# Interface edits in a minibinder against an Actinomyces Imm1 family immunity protein

The target is an Imm1 family immunity protein from Actinomyces.

Target sequence: MTERKDADMSAKHTVSWDDESGGHDSTESVDTIDLLIRKLNGLSRNCVMIFDDPQTIGVGGGENGKVIVYRTEDGATFYNLIGDQKADGTTELFACGQPGEFPDRTIVDIGIAALAVREFLSGKPSSFVWEMDE

Starting minibinder sequence: SELTPEQKARKDELLGKVKEKLEEMKKNFFGELSELAQNALLKFLEAVEKGKSESSILLRLMKFSQLVYRFGSAEEKEKIDEVRDLLNQARAVN

Computed backbone of the complex, before any changes:
Amino acid sequence: MTERKDADMSAKHTVSWDDESGGHDSTESVDTIDLLIRKLNGLSRNCVMIFDDPQTIGVGGGENGKVIVYRTEDGATFYNLIGDQKADGTTELFACGQPGEFPDRTIVDIGIAALAVREFLSGKPSSFVWEMDE
Amino acid sequence: SELTPEQKARKDELLGKVKEKLEEMKKNFFGELSELAQNALLKFLEAVEKGKSESSILLRLMKFSQLVYRFGSAEEKEKIDEVRDLLNQARAVN
């Protein structure tokens, strides 16, 4: 784990992302990652993955401004960003190359997702709710 | 809105084929996968074997495929595409 001084927004991370021309891998600043997340549209741009060793973070979706956000250290245990903890339905989203039915409580607005990812990459304690996914 | 017994049987058949493909990947490609992808594959198999919900299984496909599809061999990607196609067929049963 690298512990950095606060507000180093020039820190860079390996990112995998898609657009109309296909998949891309690059090394990007937090501000660019924020833009990539905000560009998600549920079509040609439906997945952003960030590699922040030991964490891998995924943001998927974008249709109607809705996404899911997950993170993992080991590929076995995942944590999902939680929006409305009381929601008990499911919604179909096209995320990370495939359609899926996701618990409504794990579906958030893109703006919330971008803020949560930025906060996570800063290394500060989270002000968002994350729950372990079984 | 509820599946008929015939639709349920077809969906179960397709999920059985998903399991077979994942077992094939484990048998043939496990050592070539990254540690993250290995763990994700084992959890994906577990979810299918335990009969977890369709939502849970699709989430496992998404998580596993993203760890493999970006960095895997062409053959590994083809196997992921086969699993995705089977799951999409299972989802289409109405």

Every structure, outcome and statement about binding below comes from computational prediction, not from measurement.

Design 1. Arg84Val, in binder helix 4, ranks lower than the starting design, which remains the current lead. The arginine only grazes target Gly97 and Gln98, whereas the valine packs against Gln98. Nearby, the backbone of binder Leu58 loses its hydrogen bond to that glutamine, so the added packing may come at the expense of a polar contact.

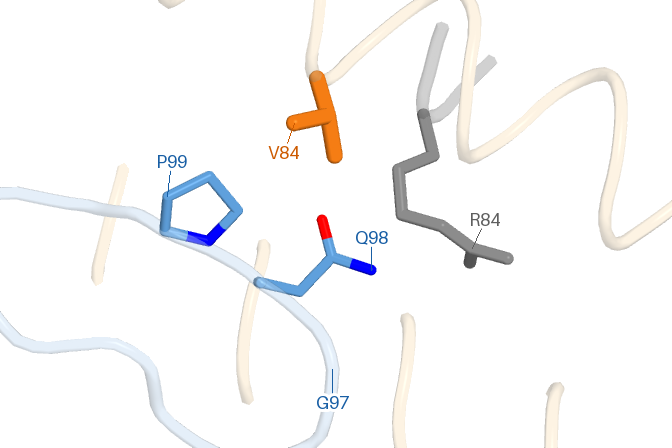
Arg84Val beside target Gly97, Gln98 and Pro99, with the old side chain in gray, the new one in orange and target residues in blue. Only one of the repeated predictions is pictured each time, with dashes for its possible hydrogen bonds; the discussion ignores those that don't recur across predictions.

Design 2. Ala40Tyr+Phe71Arg is computed to be strongly unfavorable. In the current lead, binder Ala40 in helix 2 shares a backbone hydrogen bond with target Gly75, and binder Phe71 in helix 3 rests on target Phe51. The variant cannot be placed reliably on the target, so its contacts are unknown. Crowding by the tyrosine and loss of the aromatic pairing are both plausible causes.

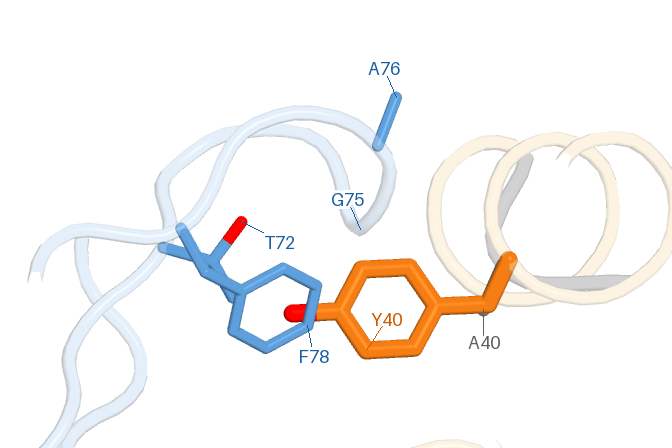
Ala40Tyr near target Thr72, Gly75, Ala76 and Phe78, with the variant superimposed on the earlier design's pose.

Design 3. Leu58Thr, in helix 3, ranks higher and becomes the current lead. The leucine engages target Gln98 through a backbone hydrogen bond, while the threonine packs against target Gln98 and Phe102. Binder Ser55, Leu59 and Lys63 gain contacts with target Pro103, Ile68 and Tyr70, respectively, although binder Met62 leaves Ile68. The smaller side chain may let the helix settle more closely against these target strands.

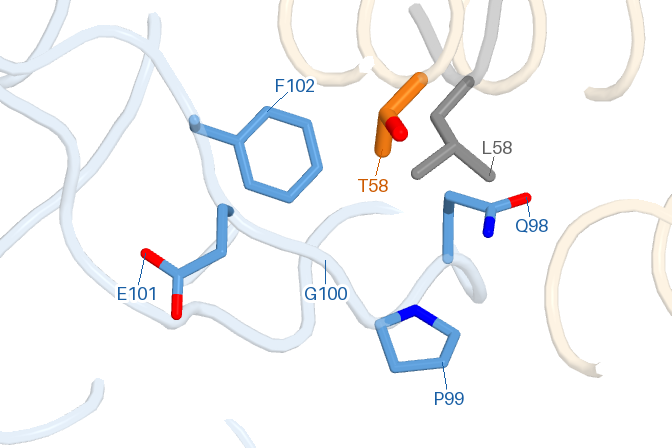
Leu58Thr alongside the target segment from Gln98 to Phe102.

Design 4. Leu36Ser+Met62Thr ranks lower than the current lead. In helix 2, Leu36 lies against target Asp74, which the serine scarcely reaches. In helix 3, Met62 spans target Tyr70, Ala95, Cys96, Gln98 and Phe102, and the threonine retains only Phe102. Both edits exchange a sizeable nonpolar side chain for a short polar one, so lost packing is a likely cause, though neither can be singled out.

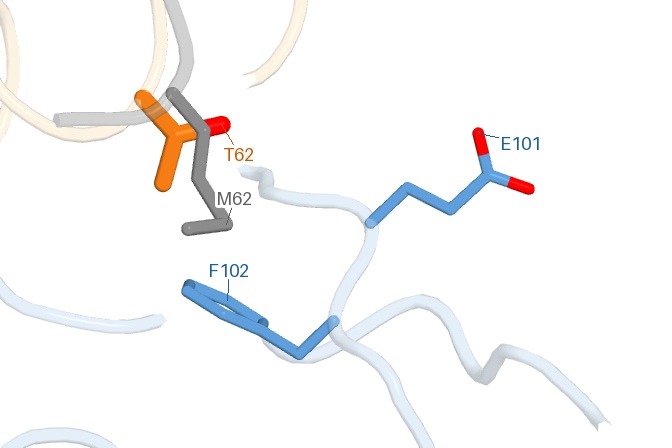
Met62Thr near target Glu101 and Phe102, with the old binder superimposed on the new pose.

Design 5. Leu36Met is computed to be neutral and is not carried forward. The methionine preserves the leucine's contact with target Asp74 and extends to target Glu73. A flexible nonpolar chain of similar size appears to serve about as well as leucine against this acidic stretch.

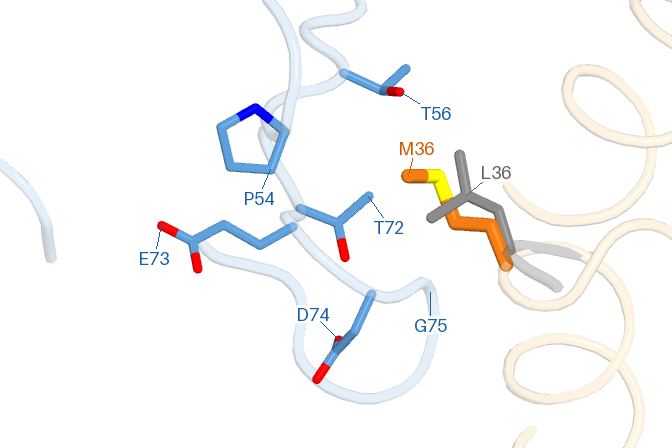
Leu36Met with target Pro54, Thr56 and the stretch from Thr72 to Gly75.

Design 6. With Leu36Phe, the design ranks lower. The ring covers target Thr72 through Gly75, where the leucine contacts only Asp74. Elsewhere, binder Arg70 loses its hydrogen bond to target Ser16, and binder Arg84 loses its hold on target Cys96 and Gly97. A rigid ring may shift the binder in a way that methionine does not, so broader local contact need not improve the whole interface.

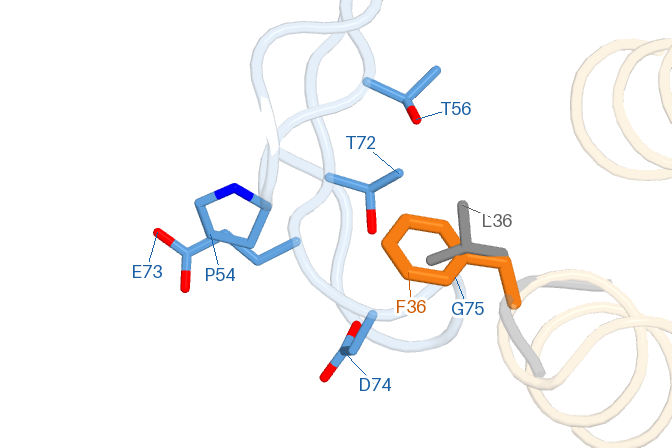
Leu36Phe with target Pro54, Thr56 and the stretch from Thr72 to Gly75.

Design 7. Met62Leu+Arg84Tyr ranks far lower. The leucine keeps most of the methionine's partners, trading target Gln98 for Ile68. In the current lead, binder Arg84 hydrogen bonds to the backbone of target Cys96 and lies against Gly97, and the tyrosine replaces both interactions with packing on Gln98. The lost backbone bond may matter, but the paired edits leave the cause unresolved.

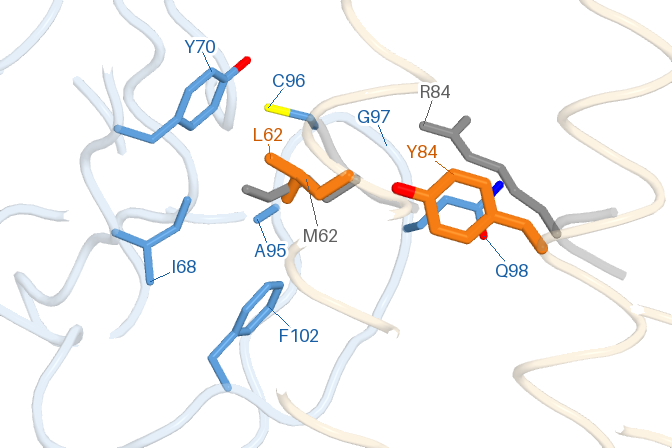
Met62Leu+Arg84Tyr among target Ile68, Tyr70, Ala95 to Gln98, and Phe102.

Design 8. Arg84Ile alone is computed to be strongly unfavorable. The isoleucine leans on target Gln98 and gives up the arginine's contacts with Cys96 and Gly97, while binder Leu59 separates from target Ile68. A branched hydrocarbon side chain cannot donate a hydrogen bond, which probably makes it a poor partner for the backbone of this target loop.

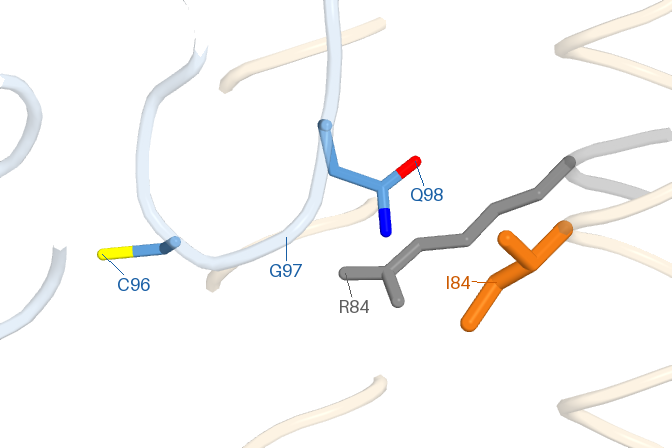
Arg84Ile beside target Cys96, Gly97 and Gln98.

Design 9. Arg70Tyr+Arg84Ala ranks far lower than the current lead. Arg70, in helix 3, forms a salt bridge with target Asp25, hydrogen bonds to Ser16 and packs against Phe51. The tyrosine instead touches target Ser16, Trp17, Gly23 and Cys47 without those polar bonds, and the alanine makes only marginal contact with target Gln98. Removing polar anchors from both helices plausibly explains the drop, with each edit's share unknown.

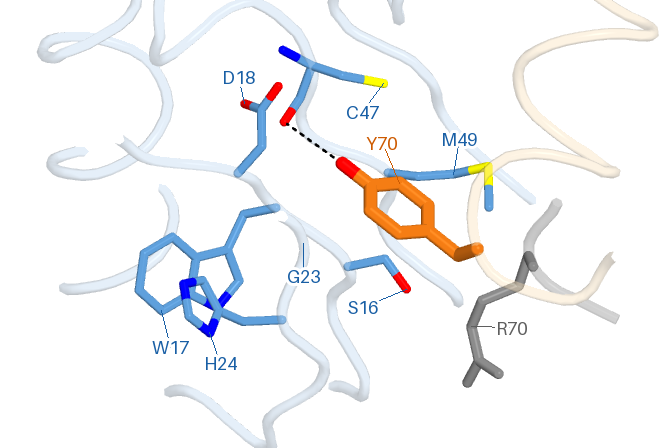
Arg70Tyr near target Ser16, Trp17, Gly23, Cys47 and their neighbors.

Design 10. The pair Ala40Thr+Gln66Trp is computed to be strongly unfavorable. The threonine keeps the backbone hydrogen bond to target Gly75 and adds another. In helix 3, the tryptophan retains the glutamine's contacts with target Met49 and Cys96, leaves Cys47 and reaches Gly58 and Tyr70. Binder Thr58 meanwhile loses target Gln98 and Phe102, suggesting that extra bulk at one or both sites displaces the helix.

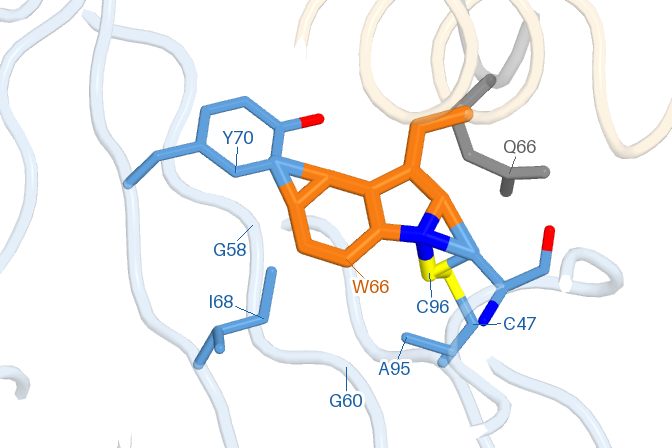
Gln66Trp among target residues including Cys47, Gly58, Tyr70 and Cys96.

Design 11. Arg84Val, now in the presence of binder Thr58, again ranks lower. The valine only brushes target Gly97, the hydrogen bond to target Cys96 disappears, and binder Leu59 loses target Ile68. This fits a preference for a long polar side chain, although the contacts do not explain why valine costs less than isoleucine.

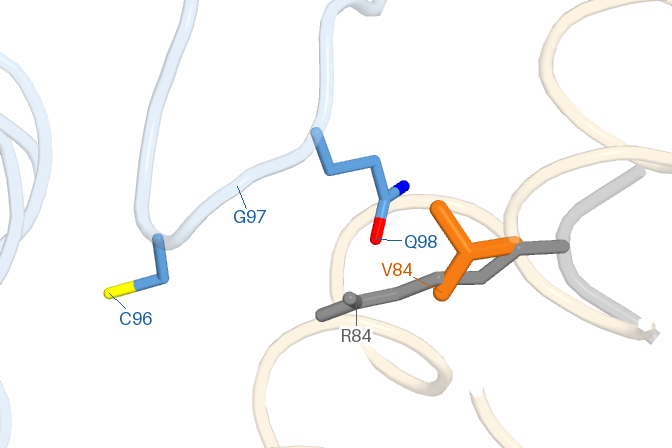
Arg84Val beside target Cys96, Gly97 and Gln98.

Design 12. Ser55Ala leaves the ranking essentially unchanged, and the current lead keeps its serine. Either residue, near the start of helix 3, sits against target Pro103, and no other contact changes. The hydroxyl group therefore seems to contribute little in this setting.

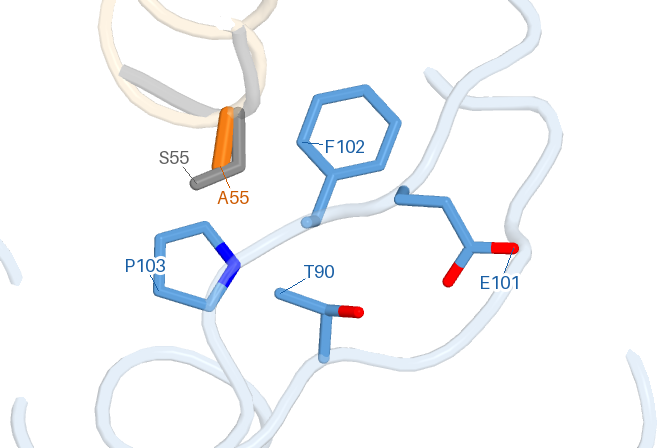
Ser55Ala near target Thr90, Glu101, Phe102 and Pro103.

Design 13. Arg84His ranks far lower. The histidine packs against target Gln98 and hydrogen bonds to it, but does not reproduce the arginine's contacts with Cys96 and Gly97. Binder Thr58 and Met62 both lose contact with target Gln98. Polarity alone thus appears insufficient at position 84, and arginine's reach or charge may be what the replacements lack.

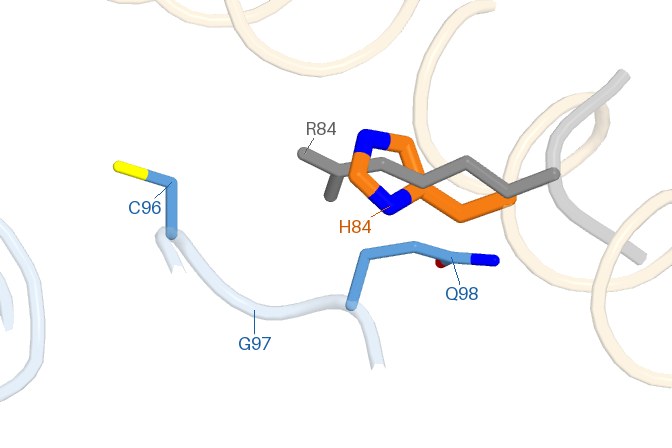
Arg84His beside target Cys96, Gly97 and Gln98.

Design 14. Lys63Phe, in helix 3, is computed to be strongly favorable and joins Leu58Thr in the current lead. The lysine lies against target Tyr70 and Phe78, with a hydrogen bond to Asn80 and a salt bridge to Asp133. The phenylalanine gives up those polar bonds, keeps both aromatic partners and adds target Met49, Thr56, Thr72 and Gly75. This uncharged, partly aromatic patch apparently suits a ring better than a charged chain. Binder Ser56 also gains a hydrogen bond to target Asp133, which may offset the lost salt bridge.

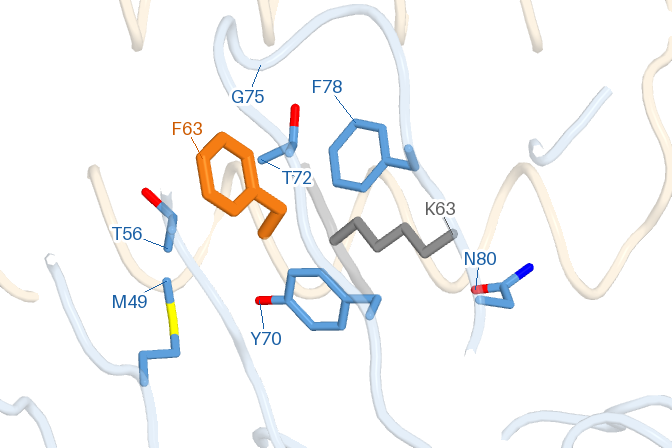
Lys63Phe among target Met49, Thr56, Tyr70, Thr72, Gly75, Phe78 and Asn80.

Design 15. Met62Ile+Leu87Tyr ranks higher, and both edits enter the current lead. The isoleucine holds on to target Ala95 and Cys96 and exchanges Ile68 and Phe102 for Gln98. In helix 4, Leu87 has no consistent target contact, and the tyrosine only skims Gln98. Binder Arg70 gains a hydrogen bond to target Ser16, and binder Arg60 moves its hydrogen bond from the backbone of target Ala76 to that of Asp133. The benefit may reflect a small repositioning and cannot be assigned to either edit.

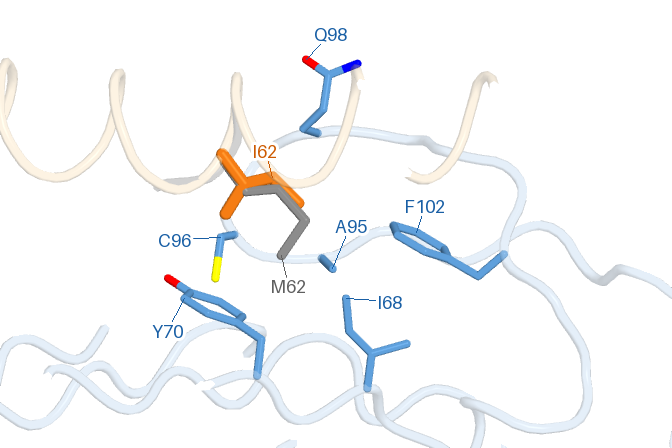
Met62Ile among target Ile68, Tyr70, Ala95, Cys96, Gln98 and Phe102.

Design 16. Leu59Trp+Leu61Gln, both in helix 3, is computed to be unfavorable. The tryptophan keeps target Tyr70 but trades Phe78 and Asp133 for Ile68, Asn80 and Phe102. The glutamine retains the leucine's packing against target Gln98 and adds a hydrogen bond to it. However, binder Arg84 loses its own bond to Gln98, and binder Phe63 loses target Tyr70, so the new side chains may compete with existing ones for the same partners.

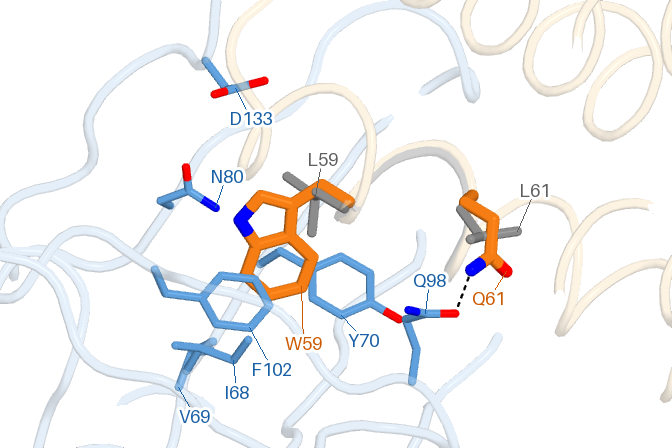
Leu59Trp+Leu61Gln with target residues including Ile68, Tyr70, Asn80, Gln98, Phe102 and Asp133.

Design 17. Lys52Arg+Ser55Ala ranks about level with the current lead and is not retained. Lys52, in the binder loop before helix 3, contacts target Glu134 and hydrogen bonds to its backbone, whereas the arginine hardly meets it. The alanine matches the serine's packing against target Phe102 and Pro103. The bond to the target's last residue seems to count for little, unless the two edits offset each other.

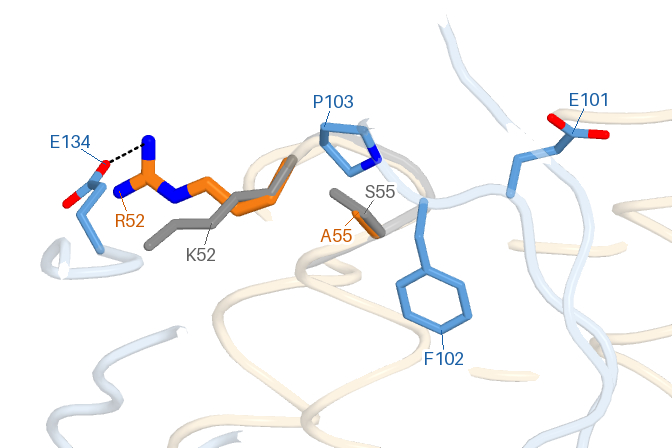
Lys52Arg+Ser55Ala near target Glu101, Phe102, Pro103 and Glu134.

The best overall is design 15, which carries Leu58Thr+Met62Ile+Lys63Phe+Leu87Tyr. It ranks far higher than the starting design, and its interface is predicted with confidence.

Final sequence: SELTPEQKARKDELLGKVKEKLEEMKKNFFGELSELAQNALLKFLEAVEKGKSESSITLRLIFFSQLVYRFGSAEEKEKIDEVRDLYNQARAVN

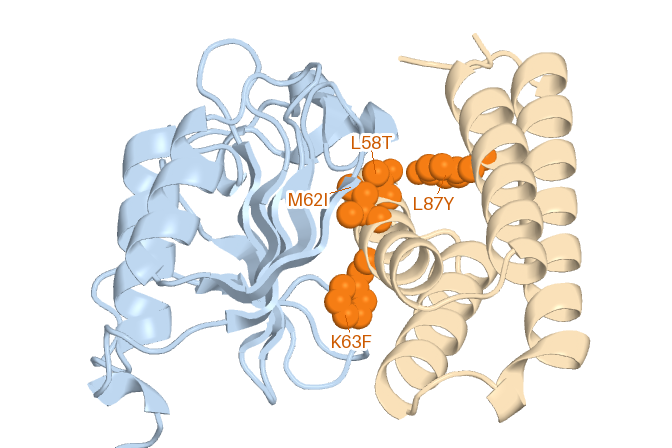
The whole final complex, with the target in pale blue, the binder in pale orange and the side chains that differ from the start as orange spheres.

The predictions favor a binder whose helix 3 presents a mostly nonpolar center to the target. The clearest preference is for phenylalanine over lysine at binder position 63, facing target Met49, Tyr70 and Phe78. Position 58 favors the compact threonine over leucine beside target Phe102. Position 62 appears to suit a medium-sized nonpolar residue against target Ala95 and Cys96, although isoleucine is tested only together with binder Tyr87. At the edges, binder position 36 accepts leucine or methionine, and position 55 accepts serine or alanine.

Around this center, the predictions favor long polar side chains. Binder Arg84 outranks every replacement tried, and in the final model it hydrogen bonds to target Gln98 and the backbone of Gly97. Binder Arg60, Arg70 and Arg91 form salt bridges with target Asp133, Asp25 and Glu92, respectively, though none is tested alone. The predictions disfavor replacing Arg84 or placing phenylalanine at position 36. Less certainly, because the evidence comes from paired edits, they also disfavor added bulk at binder positions 40, 59 and 66 and a short polar residue at 62. Several lower-ranked designs gain local contacts while losing others elsewhere, so an edit is best judged across the whole predicted interface.